Client: The target is an HD domain-containing protein from Dictyobacter kobayashii.

Target sequence: MPPLSTADYNEVKSWLPAQAYALFRTMTVADQQHSLRVCRGLQERGCREPDMLAAALLHDVGKAEGRVPFWTRPTIVLGKRLTPALLQSSVLPPEQIEGSQCARWRRSLSYAWYHAEVGALLAAAAGLSERSVLYIRTHHQPHGPAAELHQVDEVS

Starting nanobody, numbered sequentially: QVQLVESGGGSVQAGGSLRLSCAASGYTFNDDVMAWFRQAPGKGDERVAVIAPGFGFANYADSVKGRFTISQDNAKNTVYLQMNSLKPEDTALYYCASEDLDDPDPNYYNWGQGTQVTVSS

Predicted structure:
């Protein structure tokens, strides 16, 4: 896939604090392009909320396979225990996903929720606002606080 | 002035392991993104691993996930790439790059000369 242009990167940089921009640069080119399309899609729908636009740019940062900071794992486990009962009953902690014989849909939901939590924690550490963090944490929910982000993400 | 020097390349049989090192000078890892790239003969550059030193967060290309691990040692200003379960298709010139976020061109990477990795069947 072609890389983002210098103008594209300057646009991204304009919405993000420096450490958050560094996290954006760790995403794959495909995820960078997708996230910028989502950000632009929100703007095309009239969204001017900086917190939502910043969240759009980083909403998939927790999707990265590989090493996560050790300090995020206990917080993610506690976050799953505080998730609404319906969602919590359907998702597994990362330690239980691998090697389990759970249904494919449950495994997929568990990874999505876990990655949203990782992304939210990384975004908070990188200086995004509490509202941006909430939007990233909930971006997979069709009717949650980030419903508009979810909607644009689905068609992008 | 950033300087990056790669080492640790060489020849290895398929299934083997190598550990690459990238020593940086004129620069601290706390503020920048570091990456390993490879260029196979007749192919374009591929970013195989990336690390954000301030977070300890890493990401990998699909082609190397589960086999390669990027890590850092801030005391030595060195980034490592541990390559396990090597395959002949991993044969490439490997080089590290840093992203200078203060550079006017956000696409700019400081990079080294590279170290050759050859994996035989």
């Amino acid at each position: 896939m072609p890389p983002l242009s210098t103008a594209d990167y300057n646009e991204v940089k304009s919405w993000l604090p420096a450490q958050a921009y560094a996290l954006f640069r760790t995403m794959t080119v495909a995820d960078q392009q997708h996230s910028l399309r989502v950000c632009r899609g929100l703007q095309e729908r009239g969204c001017r909320e900086p917190d939502m636009l910043a969240a759009a740019l980083l909403h998939d940062v927790g999707k990265a396979e590989g090493r996560v900071p050790f300090w995020t794992r206990p917080t993610i486990v506690l976050g799953k225990r505080l998730t609404p009962a319906l969602l919590q009953s359907s998702v597994l902690p990362p330690e239980q996903i691998e090697g389990s014989q759970c249904a494919r849909w449950r495994r997929s939901l568990s990874y999505a929720w876990y990655h949203a939590e990782v992304g939210a924690l990384l975004a908070a550490a990188a200086g995004l606002s509490e509202r941006s963090v909430l939007y990233i944490r909930t971006h997979h929910q069709p009717h949650g606080p980030a419903a508009e982000l979810h909607q644009v993400d689905e068609v992008s | 002035q950033v300087q990056l020097v790669e080492s640790g390349g060489g020849s290895v049989q398929a299934g083997g392991s190598l550990r690459l090192s990238c020593a940086a000078s004129g620069y601290t890892f706390n503020d920048d993104v570091m990456a390993w790239f490879r260029q196979a003969p007749g192919k374009g550059d591929e970013r195989v691993a990336v690390i954000a030193p301030g977070f300890g967060f890493a990401n990998y290309a699909d082609s190397v996930k589960g086999r390669f691990t990027i890590s850092q040692d801030n005391a030595k200003n060195t980034v490592y790439l541990q390559m396990n379960s090597l395959k002949p298709e991993d044969t490439a010139l490997y080089y590290c790059a840093s992203e200078d976020l203060d550079d006017p061109d956000p696409n700019y990477y400081n990079w080294g000369q590279g170290t050759q990795v050859t994996v035989s069947s």

Consultant: All structures and binding effects here are computed rather than measured, so they may be mistaken.

Client: The first candidate is N59T/E99Q/N107H. Binder N59 hydrogen-bonds to target T26's backbone and touches A64, E99 forms a salt bridge with target R25, and N107 rests on target Y9. What happens?

Consultant: A large predicted loss, with no reliable binding pose. Glutamine lacks the salt bridge's charge and threonine may not reach the backbone, but the mutations' effects cannot be separated.

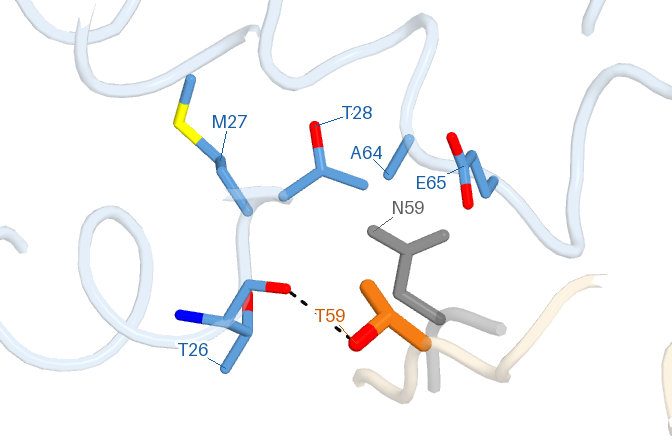
N59T near target T26, M27 and A64, with old side chains gray, new ones orange and target residues blue. These views use one predicted model apiece and draw its polar contacts as dashes; some don't hold up in repeat predictions, and the text doesn't count them.

Client: What about F57H/L101V? In CDR2, F57 contacts target T26, A64, V68, P69 and L122. In CDR3, L101 lies against target Y21 and A22, its backbone hydrogen-bonding to K13.

Consultant: This is predicted to strengthen binding greatly and becomes the reference. The pose shifts: H57 meets target L23, T26 and L122 and hydrogen-bonds to E65, while V101 fits against A18, Y21 and A22. Binder D103's backbone now bonds to target K13, and binder K65 stops packing against target E65. Smaller side chains may seat better, though neither mutation earns the credit alone.

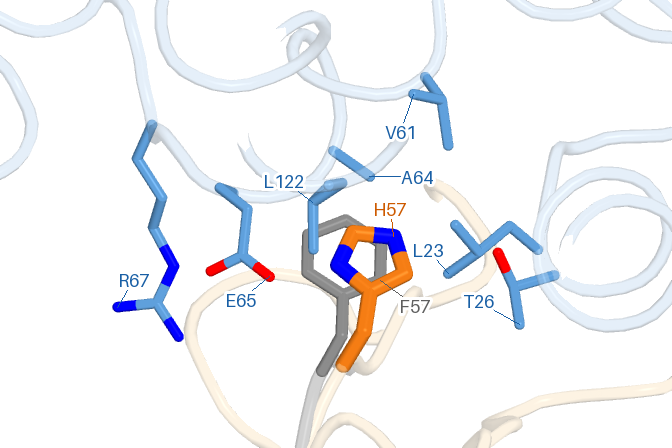
F57H among target L23, T26, E65 and L122.

Client: And F55H/N59L/D102E? F55 covers target Q19, L23, A125 and A126, N59 bonds to target T26, and D102 grazes target A18.

Consultant: Predicted binding weakens sharply, and no convincing pose emerges. Leucine cannot make N59's side-chain hydrogen bond, and histidine is more polar than phenylalanine; either could matter.

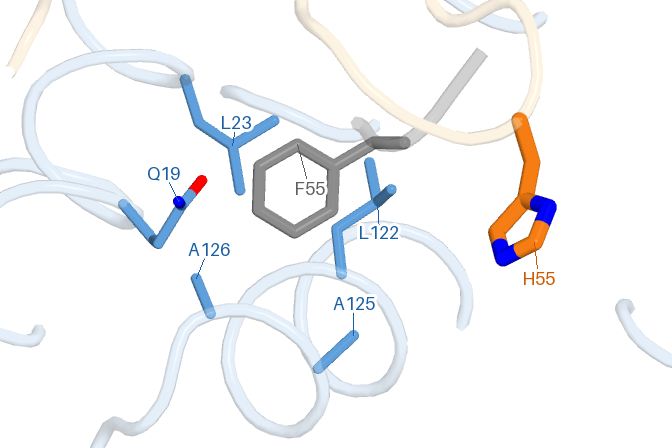
F55H beside target Q19, L23, A125 and A126.

Client: What does F55H do alone, at that same patch?

Consultant: It gives a predicted loss, though a smaller one. H55 keeps only target A125, and new contacts from binder P53 to target A22 and N59 to T26 do not compensate. This largely nonpolar patch probably suits a hydrophobic side chain.

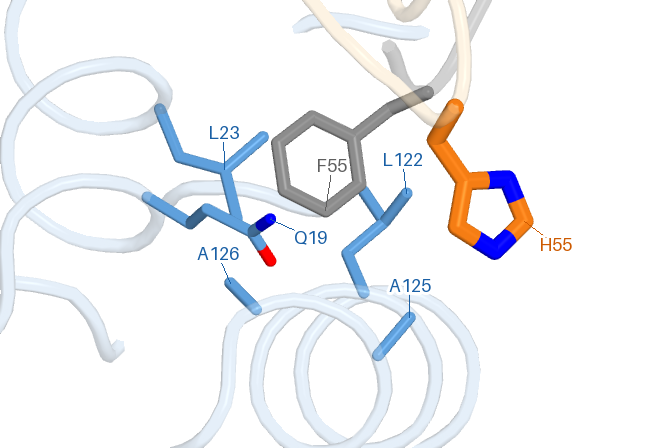
F55H with target L23, L122, A125 and A126.

Client: How about H57Y? H57 sits against target L23, T26 and L122 and hydrogen-bonds to E65.

Consultant: The predicted loss is large, leaving no dependable pose. Tyrosine can hydrogen-bond too, so its bulk is a likely problem, consistent with histidine's earlier advantage over phenylalanine.

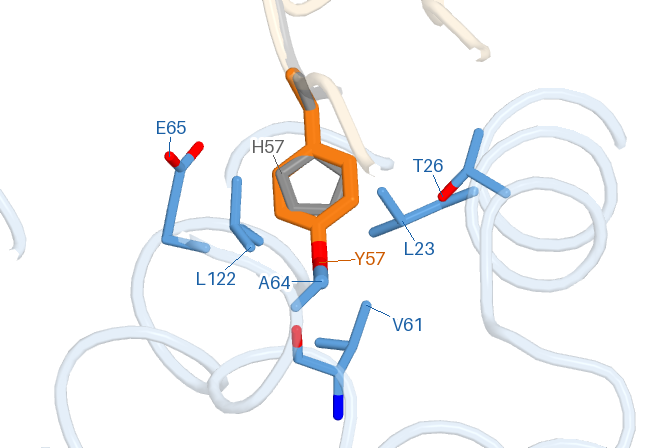
H57Y amid target L23, T26, E65 and L122.

Client: Next is V50T/E99I/V101Y. V50 touches target T26, E99 pairs with target R25, and V101 contacts target A18, Y21 and A22.

Consultant: These are predicted to weaken binding. T50 only skims T26, and I99 lies against R25 without a salt bridge. Y101 reaches target K13, including a backbone hydrogen bond, but gives up A22. Losing the charge pair is one plausible cause.

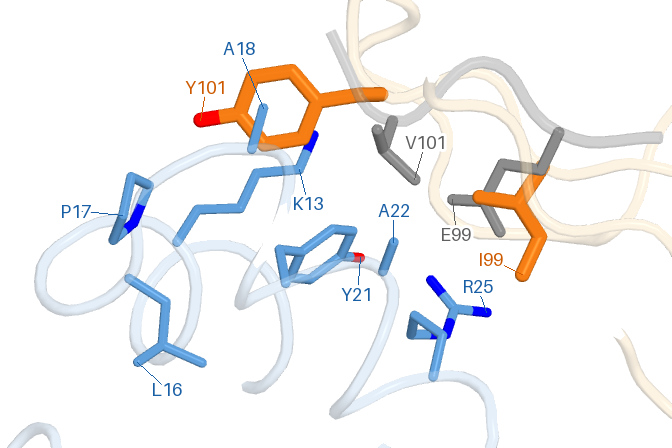
V101Y and E99I near target K13, A18, Y21 and R25.

Client: What of D31E/D102V? D31, in CDR1, has no lasting target contact, and D102 brushes target A18.

Consultant: Predicted binding is essentially unchanged. E31 stays free and V102 remains marginal, although binder D32 gains a hydrogen bond to target Q19. Both positions seem peripheral.

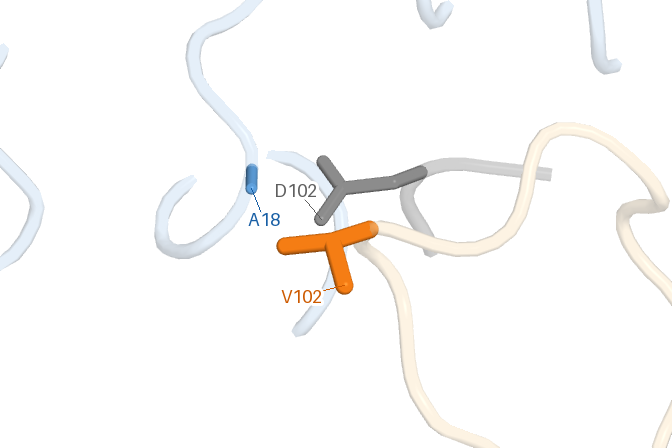
D102V next to target A18.

Client: And D103A, where the backbone hydrogen-bonds to target K13?

Consultant: No real change is predicted. Alanine keeps that bond, which needs only the main chain, so the acidic side chain appears dispensable.

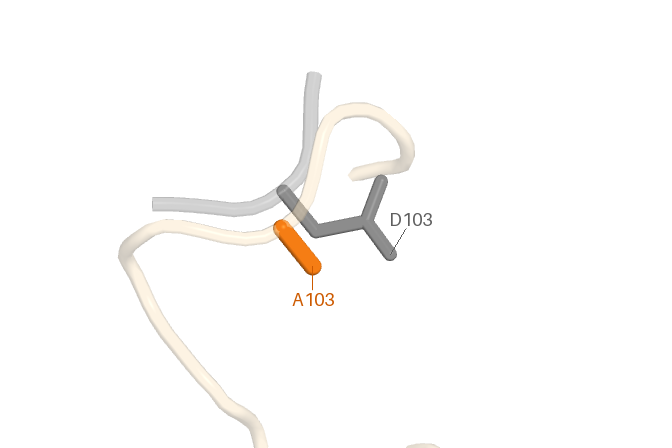
D103A, with no target residue close enough to draw.

Client: P104 only just reaches target N10 and K13. How does P104T fare?

Consultant: It brings a predicted loss. T104 is equally marginal, and binder E99 even gains a hydrogen bond to target Y21, so the contacts don't explain it. Proline's rigidity may help shape CDR3.

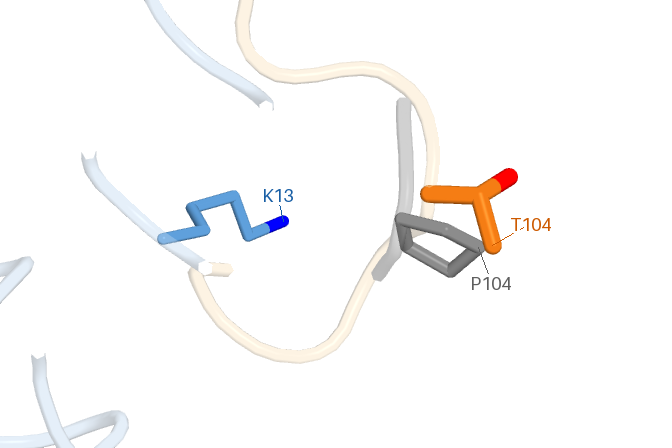
P104T near target K13.

Client: What about N30L/F55V? N30 has no steady partner, while F55 spans target Q19, L23, A125 and A126.

Consultant: Predicted binding stays about level. L30 is unengaged, and V55 touches only target A126. Binder A52 gains target A22 and E99 bonds to target Y21, while N59 loses target A64. Valine may be tolerated where histidine is not because it is hydrophobic, though N30L clouds the comparison.

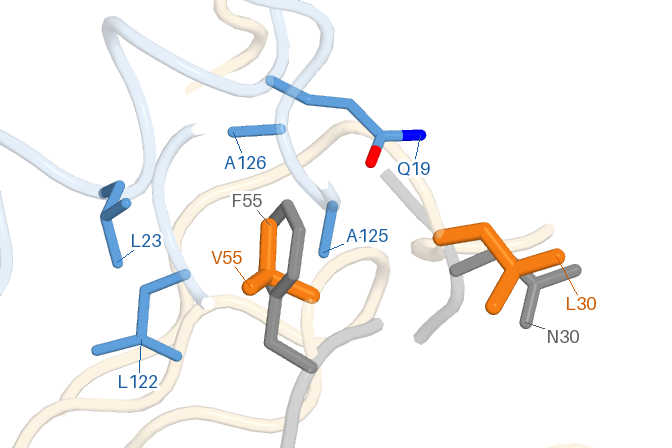
F55V and N30L, with target Q19, L23 and A126.

Client: Then A52V/P106M/Y108V? A52 grazes target T26, P106 rests on target T6 and Y9, and Y108 brushes target R25.

Consultant: They are predicted to weaken binding substantially. V52 picks up target A22, but M106 leaves T6 and Y9, merely skimming target K13, and V108 has no stable contact. Losing proline's compact fit against that helix is a likely contributor.

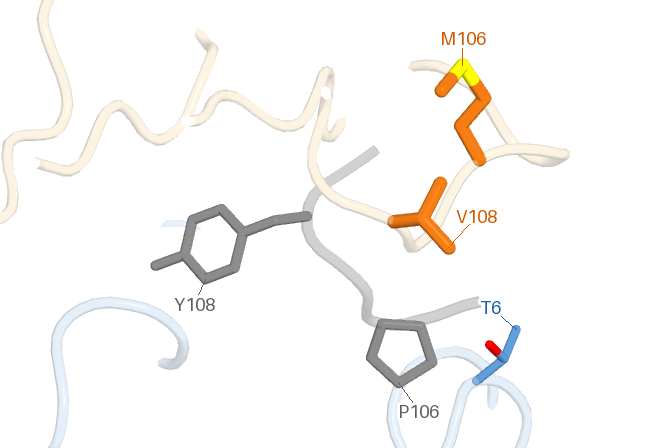
P106M and Y108V, with target T6.

Client: How does V101R/D102I/P104E do? V101 nestles against target A18, Y21 and A22; D102 barely reaches A18, and P104 barely reaches N10 and K13.

Consultant: A heavy predicted loss, without a trustworthy pose. Arginine puts a long, charged chain on a mostly nonpolar surface near target K13 and R25, which may be unfavorable. Removing P104, costly by itself earlier, could add to that.

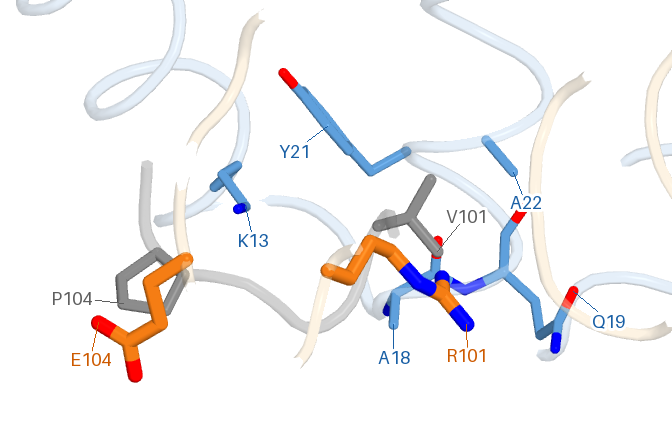
V101R and P104E around target K13, A18, Y21 and A22.

Client: And F55L/N59V/P104L? F55 occupies the target L23 patch, N59 contacts target T26 and A64, and P104 skirts target N10 and K13.

Consultant: Binding is predicted to weaken greatly. The pose moves, none of the new residues holds a steady contact, and binder P106 leaves target T6 and Y9. Leucine preserves hydrophobicity at 55, so I suspect the other mutations more.

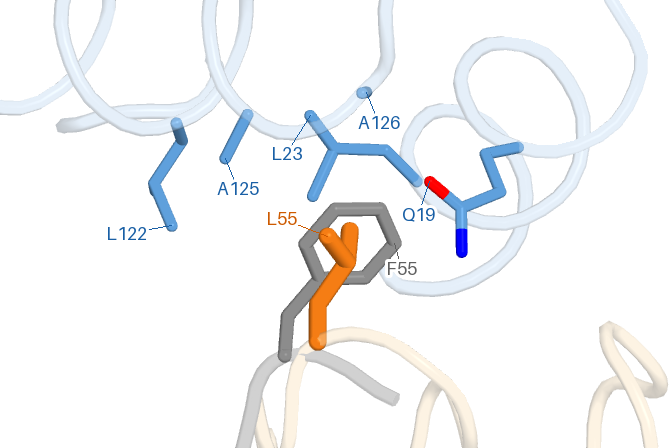
F55L with target Q19, L23, A125 and A126.

Client: What about N30G/D31G/Y108L? N30 and D31 have no stable partners, and Y108 lightly touches target R25.

Consultant: The result is a predicted loss. None of the replacements engages the target, though binder Y109 gains a hydrogen bond to R25. The contacts explain little; adjacent glycines might loosen CDR1.

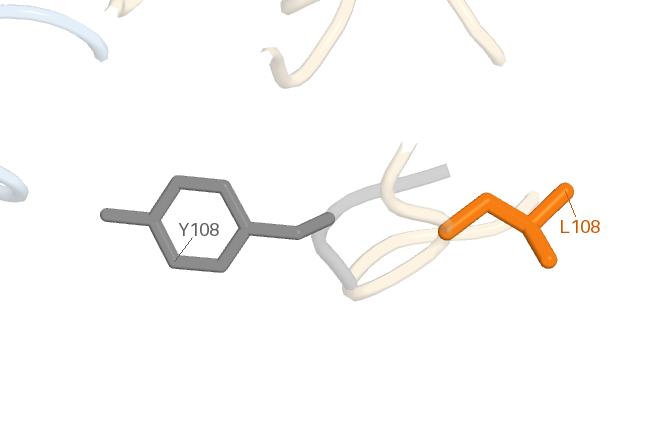
Y108L, with no target residue within drawing range.

Client: Consider N59T/P104I/P106T. N59 bonds to target T26, P104 grazes target N10 and K13, and P106 sits on target T6 and Y9.

Consultant: That is a steep predicted loss, and the binder finds no credible pose. Removing the prolines could relax CDR3 while N59T disturbs a hydrogen bond in CDR2, but their shares are unknown.

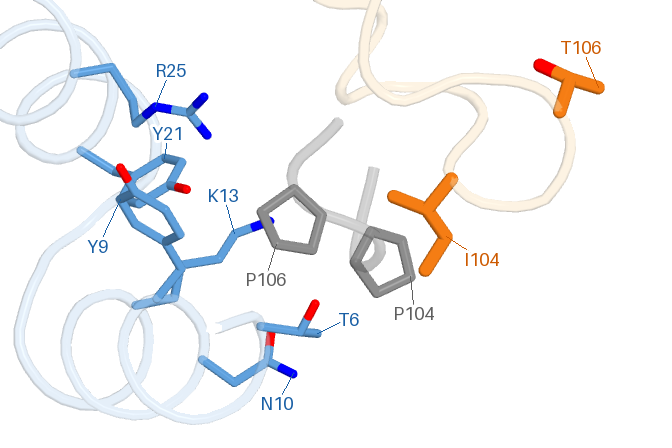
P106T and P104I facing target T6, Y9, N10 and K13.

Client: And D32Q/G54A/D102E? Binder D32 and G54 lack steady target contacts, and D102 brushes target A18.

Consultant: This gives a predicted gain and becomes the reference. Binder Q32 and A54 remain unengaged, and E102 still only brushes A18. Binder E99 bonds to target Y21, but it also does so in candidates with no gain, so the contacts leave this unexplained. Alanine might stiffen CDR2.

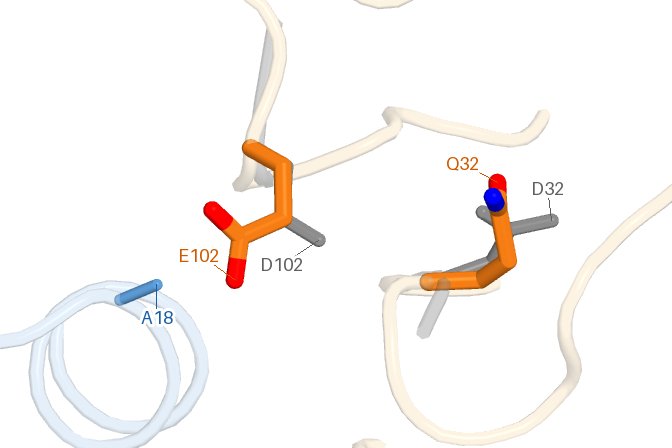
D102E and D32Q, with target A18.

Client: What does V50E/N59E/P106S do? V50 and N59 both engage target T26. P106 contacts target T6 and Y9, and its backbone bonds to R25.

Consultant: It is predicted to weaken binding severely, with no reliable pose. Glutamate at 50 may bury a charge, and at 59 it cannot donate a hydrogen bond to a backbone carbonyl. Serine also lacks proline's packing ring.

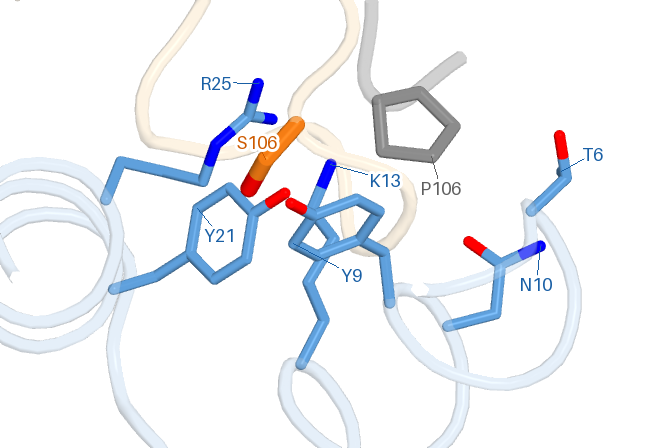
P106S near target T6, Y9 and R25.

Client: How about N107G? N107 only skims target T6 and R25.

Consultant: A predicted gain, so it is carried forward. G107 lightly touches target Y21 and R25, binder E99 now packs against Y21, and V101's backbone hydrogen-bonds to target K13. Glycine's small size and conformational freedom probably let CDR3 settle closer.

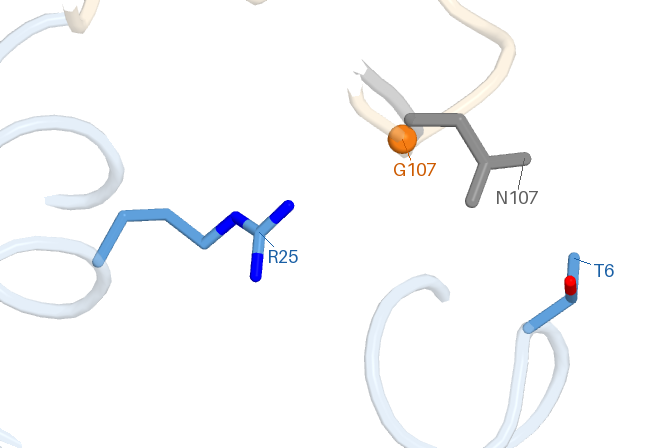
N107G beside target T6 and R25.

Client: Which design comes out best overall?

Consultant: The one carrying D32Q/G54A/F57H/L101V/D102E/N107G, a large predicted gain over the start, with a confidently modelled interface.

Its sequence: QVQLVESGGGSVQAGGSLRLSCAASGYTFNDQVMAWFRQAPGKGDERVAVIAPAFGHANYADSVKGRFTISQDNAKNTVYLQMNSLKPEDTALYYCASEDVEDPDPGYYNWGQGTQVTVSS

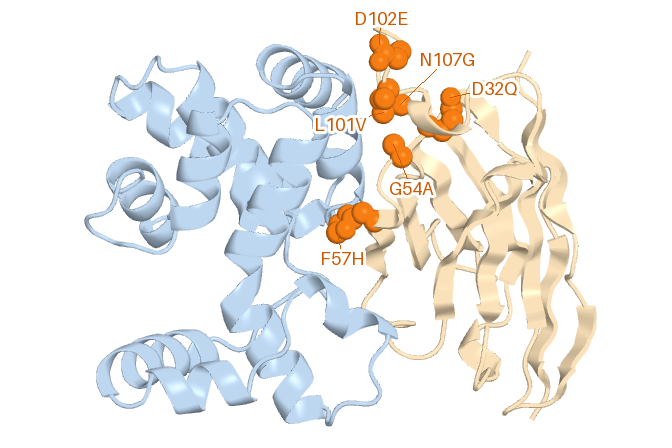
The whole final complex, target pale blue and binder pale orange, with side chains that differ from the start as orange spheres.

Client: So what does this target want from a binder?

Consultant: The predictions favor a close fit along the target stretch from A18 to M27. Binder V33, V50 and V101 supply small hydrophobic side chains against target A22, T26 and A18/Y21, respectively. Acidic E99 pairs with target R25 and bonds to Y21. Polar R47 and N59 hydrogen-bond to the target backbone around T26, while the backbones of V101 and D103 hold target K13.

In CDR2, they favor compact histidine at 57 against target L23, T26 and L122, and a hydrophobic residue at 55 by target A125 and A126. In CDR3, they favor proline at 104, proline at 106 against target T6, Y9 and N10, and glycine at 107. Positions 31, 102 and 103 look more forgiving.

Single mutations argue against tyrosine at 57, histidine at 55 and threonine at 104. Replacing N59, E99 or P106, or adding charge at 50 or 101, also accompanies predicted losses, though only alongside other mutations, so those warnings are less certain.